User: The target is a membrane protein from Rhodospirillales: MQWTWDDTKDRRNRAKHGLPLSMGEVGLNDPLAISVPDPHPDGDRWISICAVGGRTVVVVHTWPDDGDREEAVGRIISVRPATSHERKRYEDGG

The starting nanobody, numbered sequentially along its chain, is: QVQLQESGGGLVQAGGSLRLSCAASGRTSSIIVTGWFRQAPGKEREFVAAIMSAPGITKYVDSVKGRFTISRDNSKNTVYLEMNSLKPEDTAVYYCGAGDYYINDTSRLEIYKYWGQGTQVTVSS

The two are predicted to dock like this:
């Protein structure tokens, strides 16, 4: 699985949340990242709660059906700090 | 709640094939991940394979890669484990488990909140 993102969205994410979208790539490789479907926008979006260097972040991203392949490409849409409830869910394992 | 029922186990000669089924009933729309585990006598339950309900990502333990295939039929709420090139070492009770969220390390047992009762697979030499 490879991750990509839109440069315009990366600039917006940095302005809004103070975090680069590239942090989401690190978080999505966390073996303990917890992922649930995002029920609305495009039908193929996911919300993942991840650890990145002692921070807990929430990543919104796509997950293509062929995501098992090394060449499969997912798109990172946003990265933000986790709320206290989201951090606790991550720490409790789900 | 969710109920799981395994079927398809049996006795097969080495090199043979079996297909296991894990049929789900109840609140099946809540299932995000389904996994197969196996337990041989005197051993701990070990991870075999897992599939997400969507996007359909699959994971396998290394010892079964290329021989086992996990798949899902959404219309039947059933997950299959096709087992080919079976070896005596594959002899075990096979269990399916299901969870309502995903963790990248699908071998972690805490993901799987619902379990079937198991089906015996015996591979003779």

Reply: All structures and binding effects discussed here are computed, not measured.

User: What happens when the binder takes Pro55Lys, Tyr102Ala and Asp105Leu together?

Reply: Predicted affinity decreases sharply. Originally, Pro55 in CDR2 rests against the target's Trp46, Trp63, Pro64 and Asp65. In CDR3, Tyr102 lies against target Ser35 and Trp63, and Asp105 against target Pro31. The variant cannot be placed reliably on the target, so no single change can be blamed. The starting design remains the current lead.

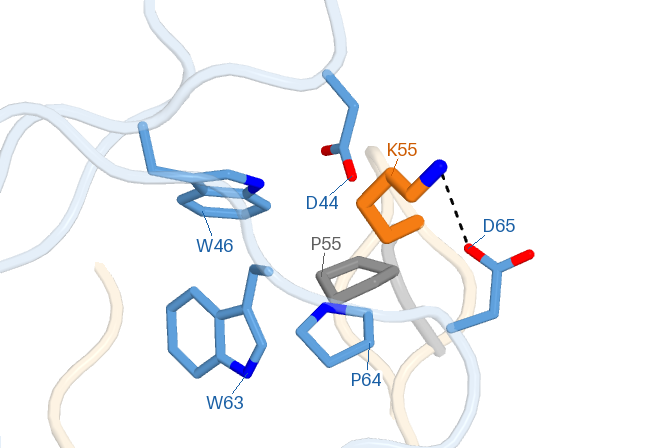
Pro55Lys near target Trp46, Trp63, Pro64 and Asp65, with the old side chain gray, the new one orange and target residues blue. Each close-up shows one of several predicted models, with close polar atoms joined by dashes; the text goes by what most predictions agree on, which may be fewer bonds.

User: What about Gly56Arg in CDR2?

Reply: Predicted affinity increases, and this becomes the current lead. Glycine only grazes target Asp65. Arginine forms a backbone hydrogen bond with it and a salt bridge with target Asp68, although binder Pro55 loses touch with target Pro64. A positive charge plausibly suits this acidic loop.

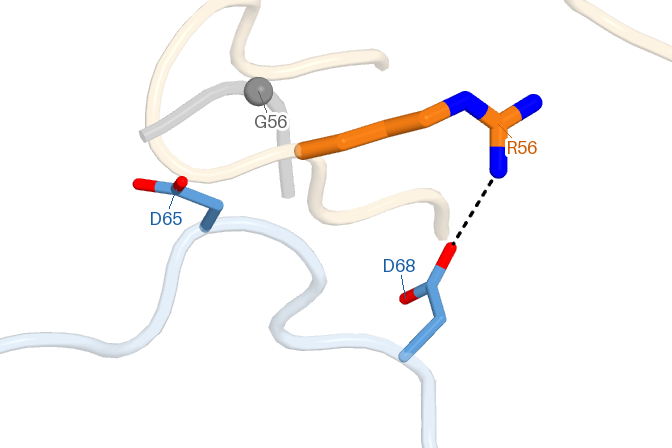
Gly56Arg with target Asp65 and Asp68.

User: How do Tyr101Ile, Tyr102Val and Asn104Arg fare together in CDR3?

Reply: The combination is computed to be strongly unfavorable and is dropped. Ile101 keeps the contact with target Ile34 but loses those with Gly93 and Gly94, while Val102 no longer lies against target Ser35 or Trp63. Arg104 reaches Trp63 but gives up asparagine's hydrogen bonds to the backbone of target Leu28 and Asp30. Any of these losses could contribute.

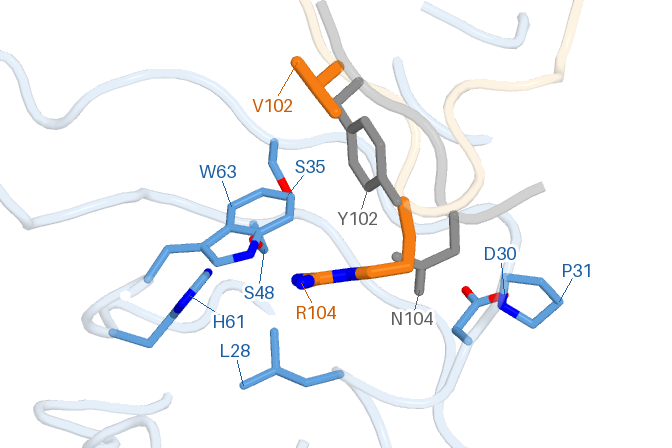
Asn104Arg and Tyr102Val with target Leu28, Asp30, Pro31, Ser35 and Trp63.

User: And Ile32Ser in CDR1?

Reply: Predicted affinity decreases greatly, so isoleucine stays. It sits against Pro37 on a target strand, which the small, polar serine hardly reaches. Backbone hydrogen bonds from CDR2 to target Asp65 and Asp68 also disappear, suggesting that this nonpolar contact helps seat the binder.

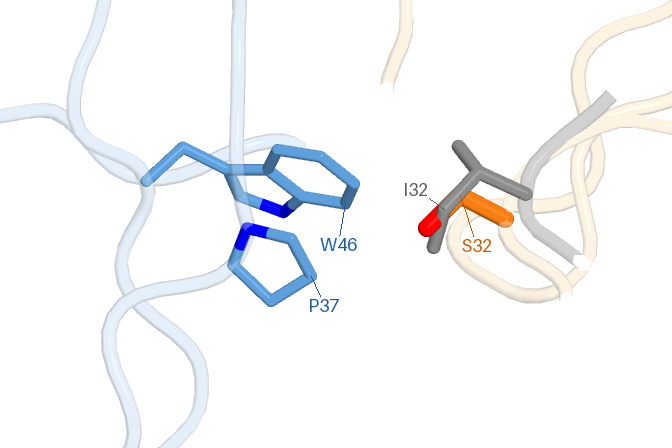
Ile32Ser with target Pro37 and Trp46.

User: What does Ile103Val do in CDR3?

Reply: It is computed to be favorable and joins Arg56 in the current lead. Both side chains nestle against the target's Leu32 and Ile34. Valine keeps a branched, nonpolar shape with one carbon fewer, but the contacts do not explain the gain.

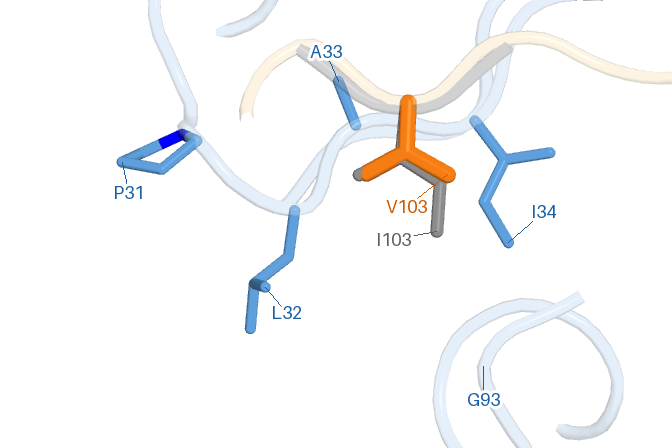
Ile103Val with target Leu32 and Ile34.

User: What if the next round makes Tyr102Val alone?

Reply: Predicted affinity decreases markedly, and tyrosine is kept. Valine preserves the backbone hydrogen bond to target Ser35 and still touches Ser35 and Trp63. Despite some new contacts elsewhere, the binder's Arg56 and Thr58 lose hydrogen bonds to the acidic loop. Tyrosine's broad ring may support a fit against Trp63 that valine cannot.

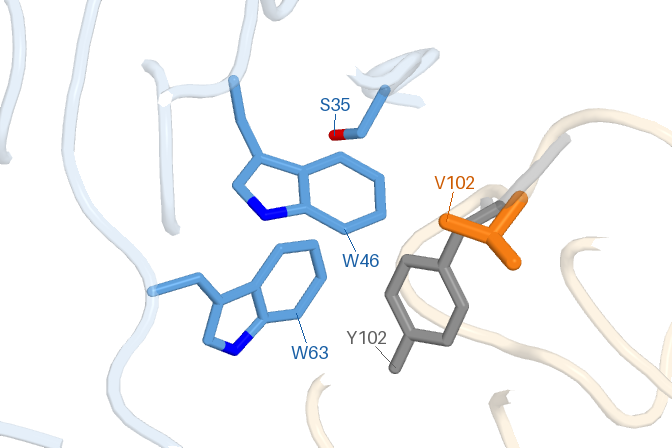
Tyr102Val with target Ser35, Trp46 and Trp63.

User: How does Val103Asp compare with the current lead?

Reply: It is computed to be highly unfavorable, so valine stays. Aspartate only brushes target Leu32, Ala33 and Ile34, probably because a charge is poorly suited to this greasy patch. Its neighbors suffer too: binder Tyr102 loses its packing with target Ser35, and binder Asn104 its hydrogen bond to target Leu28.

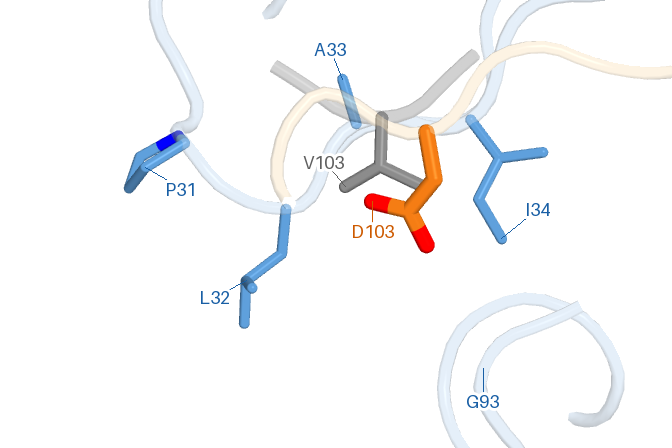
Val103Asp with target Leu32, Ala33 and Ile34.

User: What comes of Thr58Ser in CDR2?

Reply: Predicted affinity is essentially unchanged, and the current lead stands. Serine retains the hydroxyl and, like threonine, hydrogen-bonds to target Asp68 through both backbone and side chain. Binder Arg56 loses its backbone bond to Asp68 at no evident cost.

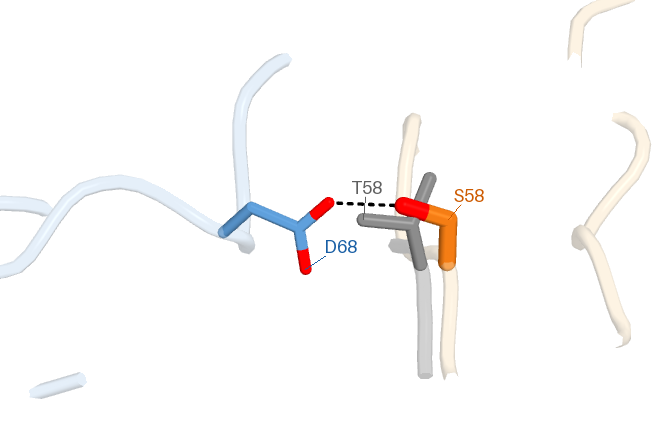
Thr58Ser with target Asp68.

User: And Thr58Ala?

Reply: This is also computed to be neutral and is not adopted. Alanine gives up threonine's hydrogen bonds and makes only glancing contact with target Asp68. Those bonds appear dispensable, perhaps because water can satisfy the same groups.

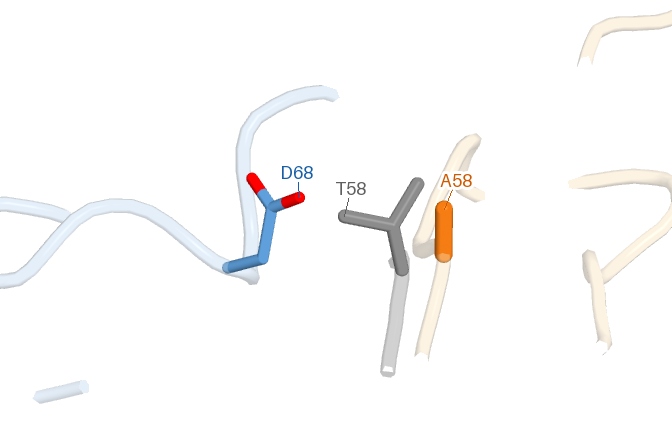
Thr58Ala with target Asp68.

User: What is the effect of Val103Met?

Reply: Predicted affinity holds about level, and valine remains. Methionine keeps the contact with target Leu32 and trades Ile34 for Gly93. Set beside aspartate, this suggests that nonpolar character matters more here than exact length.

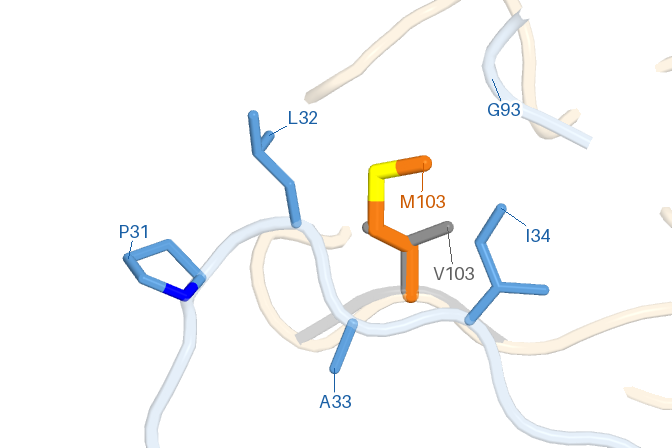
Val103Met with target Leu32, Ile34 and Gly93.

User: How about Ile32Phe?

Reply: Predicted affinity decreases steeply, so the change is discarded. In the current lead, Ile32 touches both Pro37 and Trp46 of the target, whereas phenylalanine keeps only Pro37. Being hydrophobic is apparently not enough, and a flat ring may be the wrong shape.

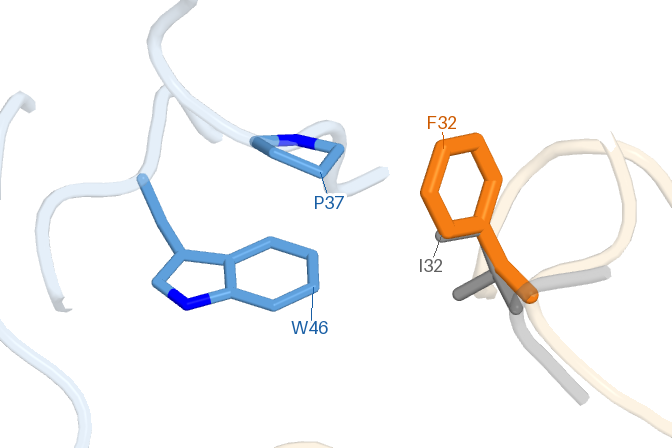
Ile32Phe with target Pro37 and Trp46.

User: What happens with Ala54Gly, Arg56Ser and Val103Ile together?

Reply: The set is computed to be unfavorable and is left behind. In CDR2, position 54 swaps a faint contact with target Trp46 for one with Asp65. Ser56 hydrogen-bonds to Asp65 but lacks arginine's salt bridge and backbone bond to target Asp68. Ile103 touches the same residues as valine. Both earlier gains are undone, which could explain the result, though this round cannot separate the changes.

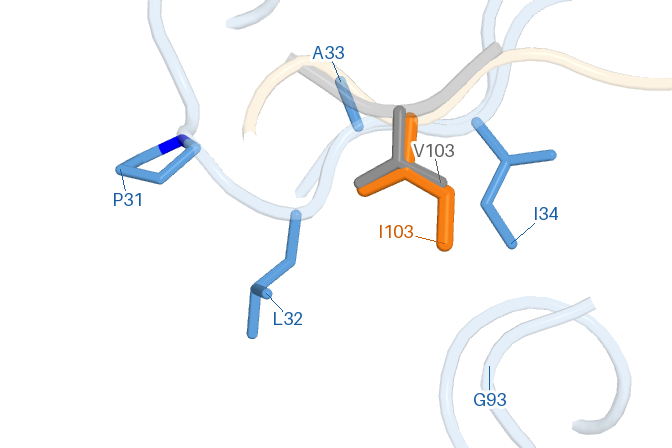
Val103Ile with target Leu32 and Ile34.

User: And Tyr102Phe, Val103Ile and Arg108Asp?

Reply: Predicted affinity decreases by a wide margin, leaving the current lead in place. Beforehand, Tyr102 meets target Ser35 and Trp63, while Val103 and Arg108, also in CDR3, lean on target Leu32. The variant has no dependable modelled pose, so the costs of losing the hydroxyl, enlarging position 103 and reversing the charge cannot be told apart.

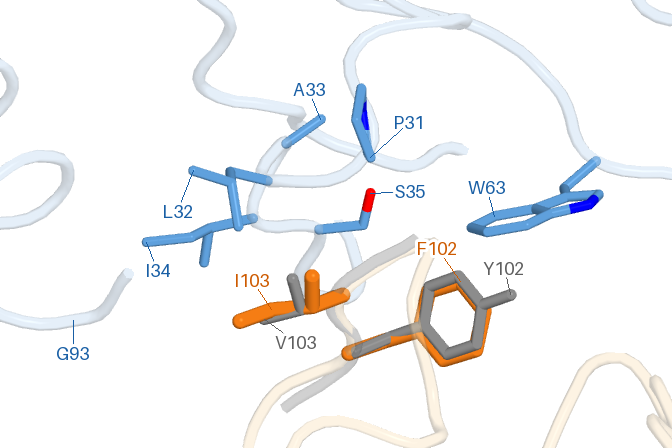
Tyr102Phe and Val103Ile with target Leu32, Ile34, Ser35 and Trp63.

User: What about Ala54Gly, Tyr101Phe and Thr106Ser?

Reply: Predicted affinity increases, and all three enter the current lead. Phe101 keeps tyrosine's contacts with target Ile34 and Gly94 but drops its hydrogen bond to the Gly93 backbone, so the ring seems sufficient. Gly54 loses alanine's light touch on target Trp46, and position 106 in CDR3 has no lasting target contact before or after. The contacts do not account for the gain, and no one change can take the credit.

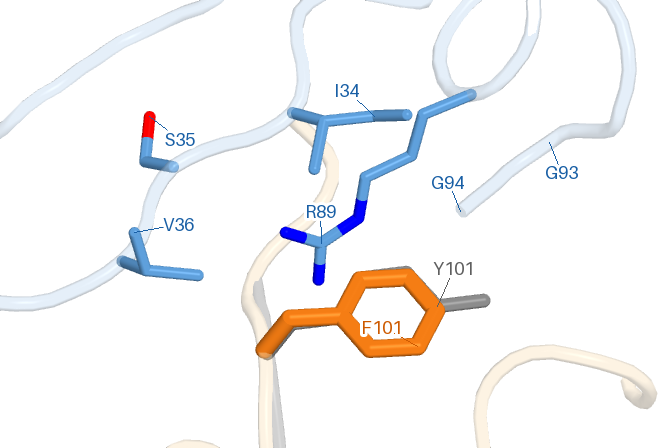
Tyr101Phe with target Ile34, Gly93 and Gly94.

User: How does Ile32Trp fare?

Reply: It is computed to be very unfavorable, and isoleucine is retained. Tryptophan touches target Pro37 and Trp46 just as isoleucine does, so the contacts alone offer no explanation. Together with serine and phenylalanine, it suggests a site that needs a medium-sized aliphatic side chain.

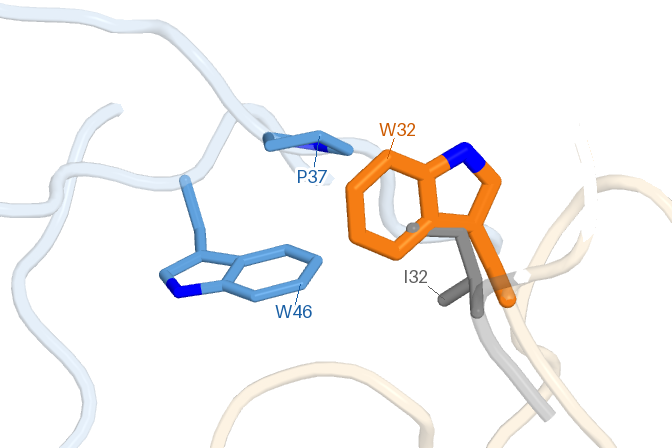
Ile32Trp with target Pro37 and Trp46.

User: What does Lys113Ser do?

Reply: Predicted affinity stays about the same, and the change is not carried forward. Neither lysine nor serine at this CDR3 position makes a persistent contact with the target, which fits the lack of effect.

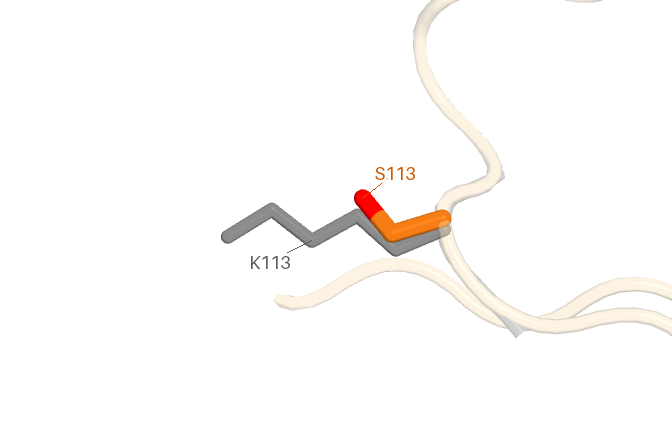
Lys113Ser, with no target residue close enough to be drawn.

User: Which design is best overall?

Reply: The one carrying Ala54Gly, Gly56Arg, Tyr101Phe, Ile103Val and Thr106Ser. Its predicted affinity is far above that of the starting design, and its interface is modelled with confidence. Its sequence is: QVQLQESGGGLVQAGGSLRLSCAASGRTSSIIVTGWFRQAPGKEREFVAAIMSGPRITKYVDSVKGRFTISRDNSKNTVYLEMNSLKPEDTAVYYCGAGDFYVNDSSRLEIYKYWGQGTQVTVSS

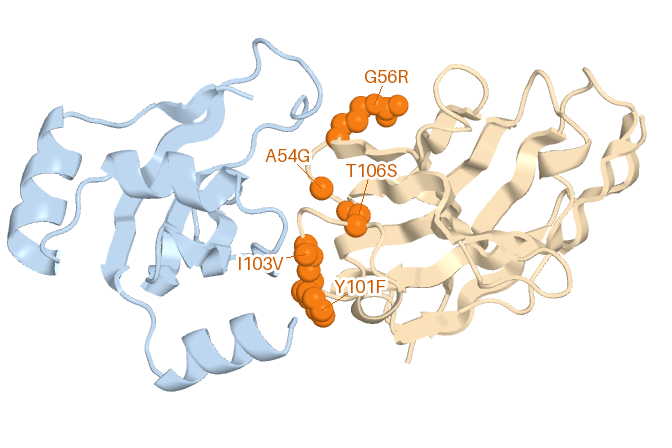
The whole final complex, with the target pale blue, the binder pale orange and the side chains that differ from the start as orange spheres.

User: So what does this target want from a binder?

Reply: The predictions favor a CDR3 that runs along target residues 31 to 35, held by backbone hydrogen bonds. It carries an aromatic ring at binder position 101 against target Ile34, tyrosine at 102 against target Trp63, and a nonpolar residue such as valine or methionine at 103 against target Leu32. Binder Asn104, Asp105 and Arg108 also make contact, but none is tested alone.

In CDR1, the predictions favor isoleucine at 32 against target Pro37 and Trp46. In CDR2, Met52 and Pro55 cover the target's Trp46 and Trp63, and arginine at 56 is preferred beside the acidic loop, although the final model shows its backbone bonds to target Asp65 and Asp68 without the salt bridge. Binder positions 58 and 113 tolerate the smaller residues tried. The changes to avoid, on these predictions, are serine or an aromatic ring at 32, valine at 102 and a negative charge at 103.